# A minibinder for a TIGR01244 family phosphatase

The target was a TIGR01244 family phosphatase from Gammaproteobacteria. Its site combined hydrophobic side chains on strands and loops, a polar, positively charged stretch, and helices near the C-terminus.

Target sequence: MSNKINIFKISNDYSVAEQIFPEDLTEIKAAGFLAVICNRPDHEEFSQPTADAIADKCKKLGILFYHIPVLNMPIEDESIIKQHLIVKKSDGPVLAYCRSGQRSTVIWHAGLGNKLQIFDK

Starting minibinder, 86 residues: RVPGVTLEDLIEELRKLAERMEEAEKRGELNPVAGFPEGLEILREAVRLGFSREEMIEALRRLRPEYDEDSENIRWAIYGLIRVLQ

Nothing here was measured: the complexes were predicted, and each outcome was computed from the modelled interface. Every replacement was made in the binder, and each mutant was compared with the baseline, the best design up to that point.

## The faces of helices 2 and 4

The first mutant, N73S with G80Y, gave a large predicted loss. Binder N73, on helix 4, had hydrogen-bonded to target S100 and Q102, while binder G80 had grazed target V106. Serine may have been too short or tyrosine too bulky, but the mutant could not be placed reliably.

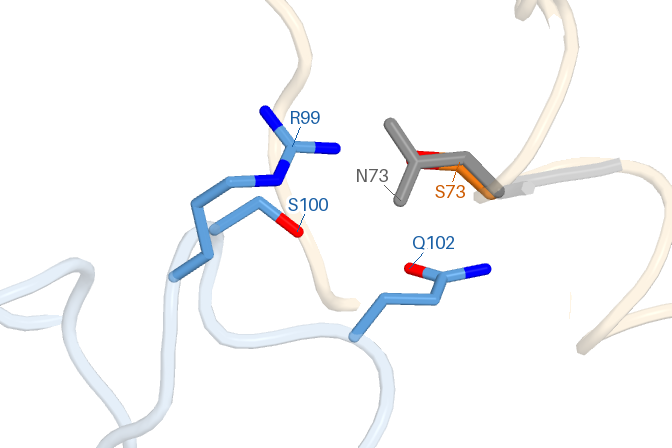
N73S beside target R99, S100 and Q102, with the old side chain gray, the new one orange and target residues blue. Only one of the repeated predictions is pictured each time, with dashes for its possible hydrogen bonds; only those that persist from model to model count as bonds in the text.

P32M with R53I came out far behind in the prediction. Binder P32, on helix 2, had nestled against target F8 and G101, and binder R53, on helix 3, against target F119. No trustworthy complex emerged to show the new contacts.

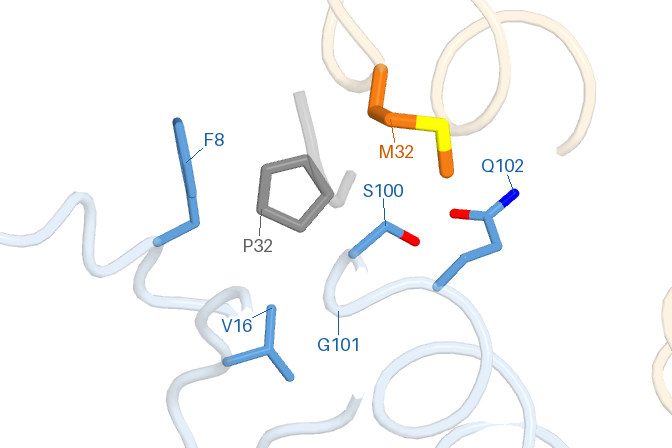
P32M, overlaid on the earlier design's pose, near target F8, V16 and G101.

## Around the target's loops

L30F with R64F was predicted to be strongly advantageous and became the baseline. Neither original residue had made steady contact. Now binder F30, in a loop, lay against target S100 and Q102, and binder F64, on helix 3, reached target M73. The rings probably buried more surface, though their shares could not be separated.

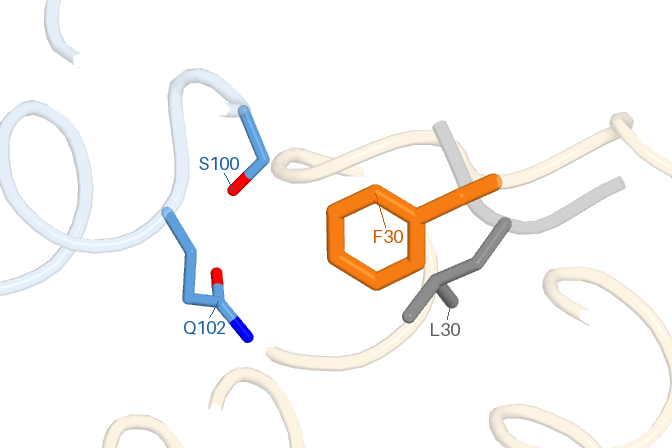
L30F with target S100 and Q102.

A34K with Y79M brought a predicted gain, and both were kept. Binder position 34 had no lasting contact before or after. Binder M79 held on to target M73 and P74 but gave up tyrosine's contacts with target I75 and V106, including a hydrogen bond. A flexible chain may have suited this greasy loop, but the contacts alone did not explain the gain.

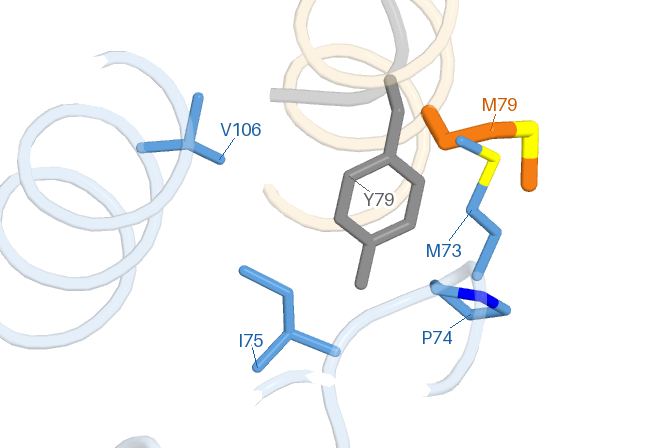
Y79M with target M73, P74, I75 and V106.

## The C-terminal patch and the center of the site

R44H with Q86M was predicted to be severely damaging. Binder R44 had leaned on target I118, whereas binder Q86 had no regular partner. Histidine perhaps could not stand in for arginine's long stem, although the modelled complex was too uncertain to tell.

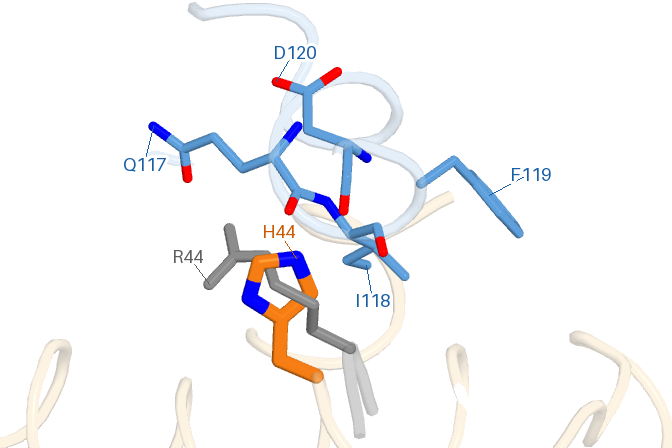
R44H, overlaid on the earlier design's pose, near target Q117, I118 and F119.

A large predicted loss followed N73Y with W76Y. Binder Y73 still touched target S100 and Q102 but lacked asparagine's hydrogen bonds to target R99 and S100. Binder W76 had spread across target V70, L71, N72, M73, I75 and R103; the smaller tyrosine reached only M73 and R103. Both polar fit and packing apparently suffered.

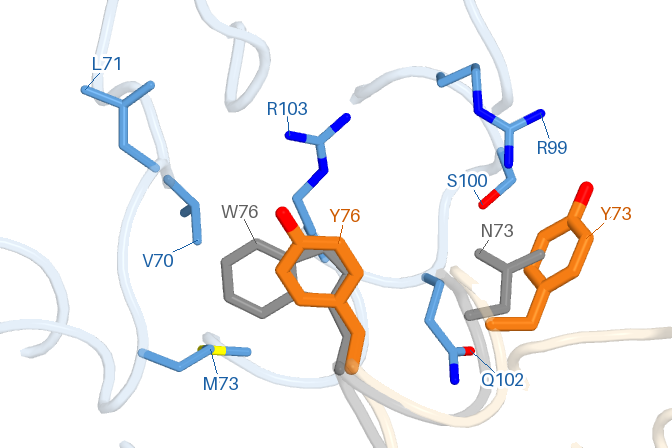
W76Y and N73Y with target V70, M73, R99, S100, Q102 and R103.

L40A with E72M fell far behind in the prediction. Binder L40 had rested on target H109, N114 and I118, while alanine merely brushed I118. Binder E72 had formed salt bridges with target R99 and R103, and uncharged methionine found no steady partner. Either loss could have mattered.

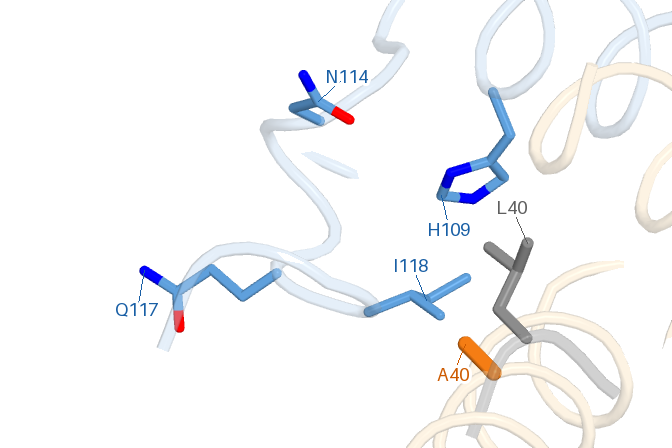
L40A with target H109, N114 and I118.

## Along helix 4

V33M with R83Y was predicted to be damaging. Binder M33 kept valine's contacts with target F8 and I10. Binder Y83 added packing against target P74 and A110, but exchanged arginine's salt bridge to target D77 for a hydrogen bond. The extra packing may not have repaid the lost charge pair.

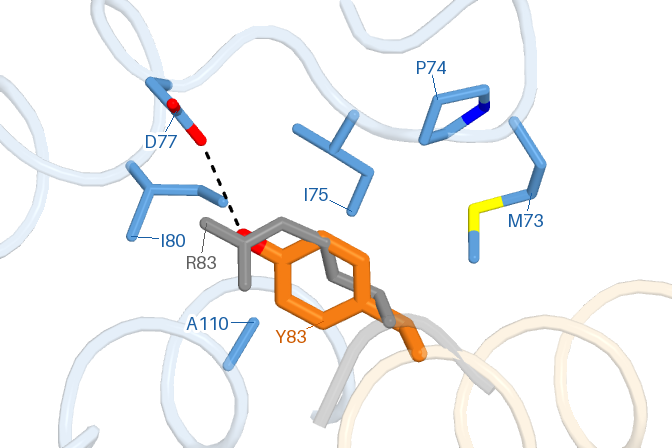
R83Y with target P74, D77, I80 and A110.

E25Q with W76Y came out behind in the prediction. Binder E25, on helix 1, lost its salt bridge to target R99 on becoming neutral glutamine. Binder Y76 touched target Q102 and hydrogen-bonded to target R103, but left the loop that tryptophan had covered. Both W76Y mutants thus suggested a preference for the broader ring, without isolating it.

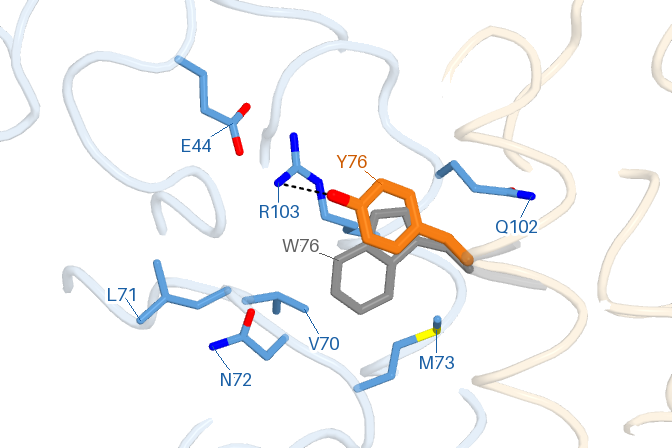
W76Y with target V70, L71, N72, M73, Q102 and R103.

For R83P with Q86M, the predicted loss was large. Binder R83 had paired with target D77 and touched target I80; proline did neither and may also have distorted the helix. Binder position 86 remained without a stable contact.

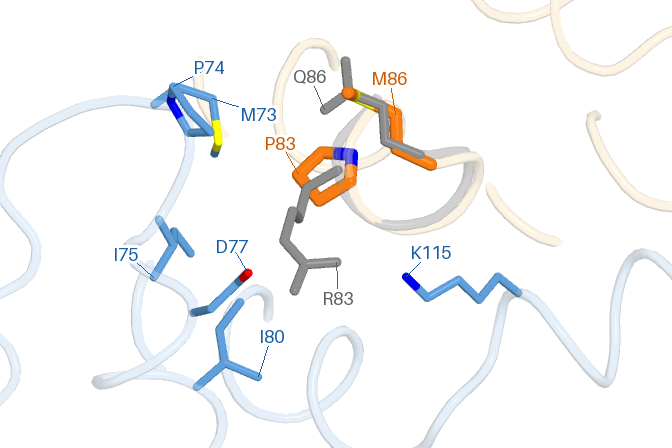
R83P and Q86M with target P74, D77, I80 and K115.

## Opposite the target's H109 helix

T6S with P37D came out ahead in the prediction, and both joined the baseline. Binder position 6 never engaged the target steadily, and binder D37, like the proline before it, only skimmed target H109. Nearby contacts shifted, with binder F36 gaining target T105 and binder V84 gaining target H109, while some backbone hydrogen bonds disappeared. Removing proline may have let helix 2 settle differently, but the replaced residues' own contacts offered no explanation.

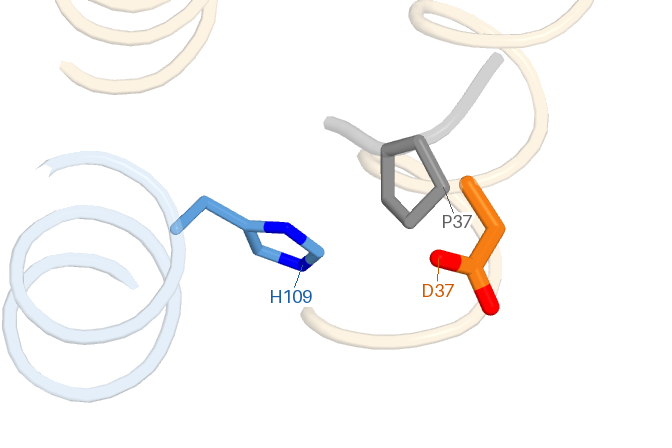
P37D with target H109.

G35N with A77F was predicted to be tolerated, finishing about level, so the baseline stayed. Binder position 35 had no consistent partner either way. Binder A77 had grazed target Q102 and V106, and phenylalanine grazed only Q102, so the added bulk seemed to find little use.

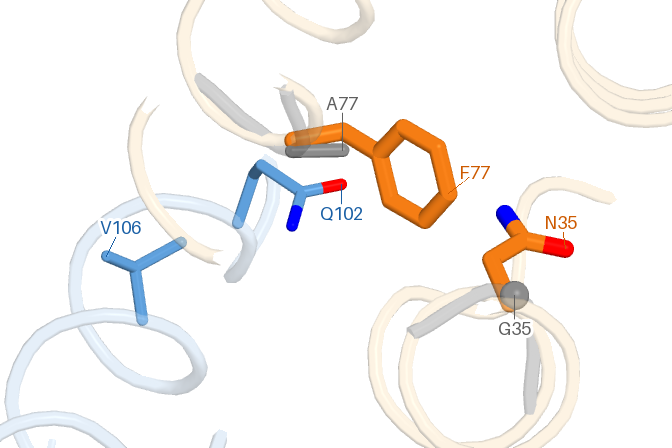
A77F and G35N with target Q102 and V106.

## Helix 2 and its preceding loop

N31R with L40Y produced a large predicted loss. Binder N31 had sat against target F8, and binder L40 against target H109. Larger side chains may have crowded these spots, but no dependable arrangement was found for the mutant.

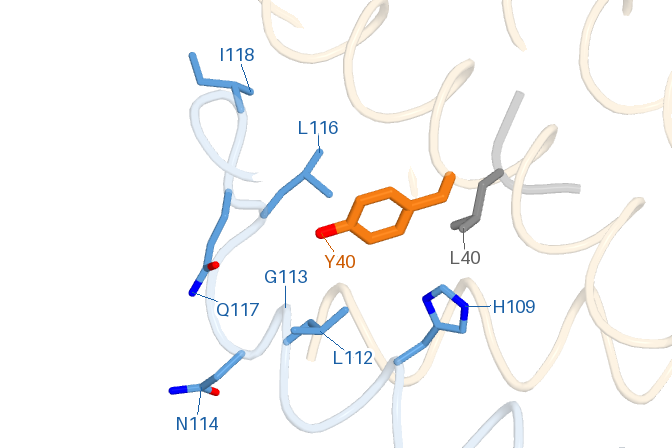
L40Y with target H109, N114, L116 and I118.

F36H with R44P was predicted to be highly damaging. Binder F36 had covered target T105, V106 and H109, and binder R44 had met target I118. The mutant's placement was uncertain. Plausibly, histidine was too polar for that patch, or proline disrupted helix 2.

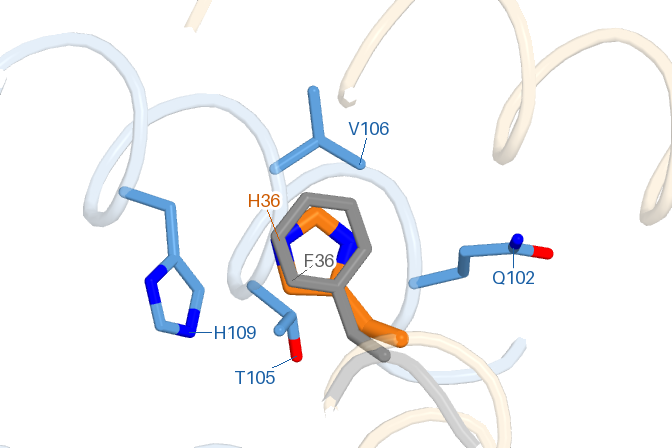
F36H with target T105, V106 and H109.

The prediction put N31Y with R44Y far behind the baseline. The original residues had touched target F8 and I118, respectively, and no convincing complex formed with the tyrosines. Hydrophobic neighbors apparently did not guarantee room for a ring.

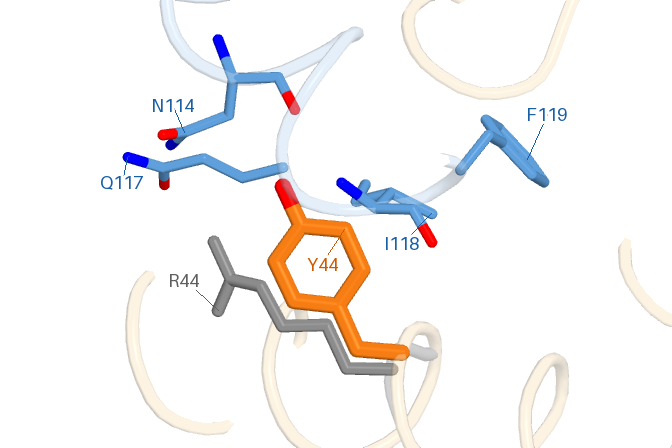
R44Y, overlaid on the earlier design's pose, near target Q117, I118 and F119.

## The polar stretch and the I118 patch

R44K with E72N led to a large predicted loss. Binder K44 preserved arginine's contact with target I118, but binder N72 lost glutamate's salt bridges to target R99 and R103. Packing on target M73 and I75 also thinned. Together with the E72M mutant, this pointed toward the negative charge, though neither replacement was tested alone.

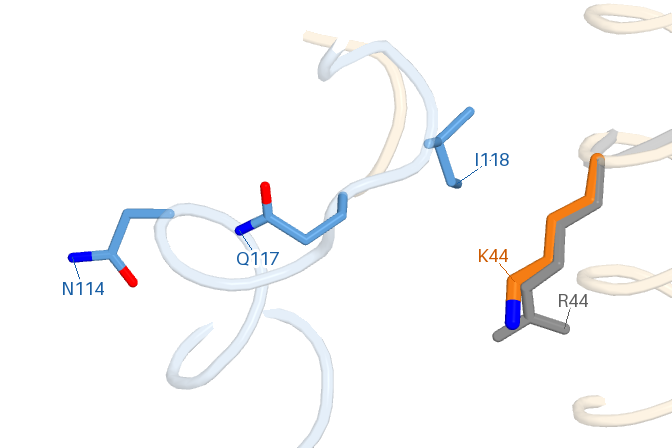
R44K with target N114, Q117 and I118.

F30L with L85F ended up behind in the prediction. Binder F30 had lain on target S100 and Q102, whereas leucine only brushed target F8 and Q102. Binder F85 kept leucine's contact with target F119 and added target I118, which perhaps failed to offset the missing ring at position 30.

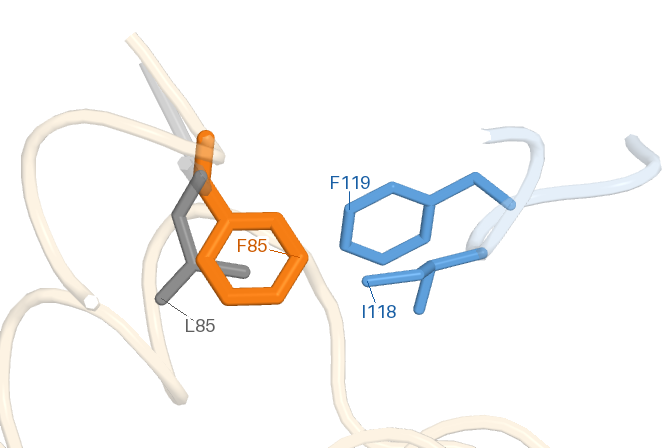
L85F with target I118 and F119.

## The whole interface

The best design carried L30F, R64F, A34K, Y79M, T6S and P37D. It came out far ahead of the start in the prediction, and its interface was modelled with confidence.

Its sequence: RVPGVSLEDLIEELRKLAERMEEAEKRGEFNPVKGFDEGLEILREAVRLGFSREEMIEALRRLFPEYDEDSENIRWAIMGLIRVLQ

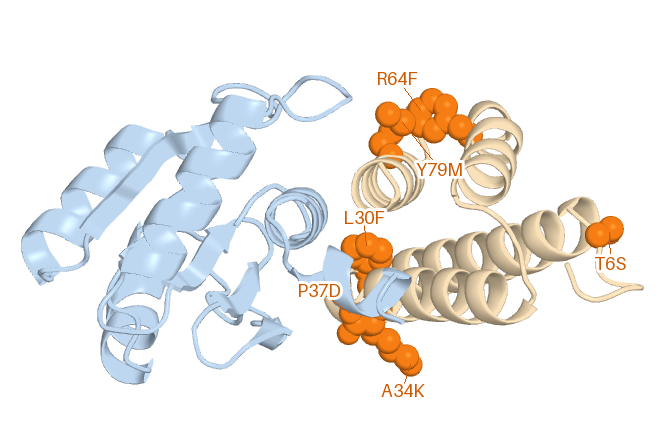
The whole final complex, with the target pale blue, the binder pale orange and side chains that differ from the start as orange spheres.

So what did this target want? Because replacements came in pairs, the lessons for single positions were inferences. At the polar center, the predictions favored an acid at binder position 72, facing target R99 and R103, and a compact hydrogen-bonding amide at binder position 73. Around these they favored aromatic rings on the binder: F30 on target S100 and Q102, F36 on the target's H109 helix, and F64 and the broad W76 on the target's M73 loop, with flexible binder M79 alongside.

Farther out, the favored design kept binder N31, P32 and V33 against target F8, and positive binder R83 opposite target D77. Binder L40, V47, M56, V84 and L85, with the long stem of R44, supplied nonpolar cover for target H109, I118 and F119.

The predictions argued against neutralizing the salt bridges, shrinking the binder's rings at 30 and 76, enlarging its residue 31, or putting proline into its helices at 44 and 83. The largest predicted gain came from adding rings where the binder had made no steady contact.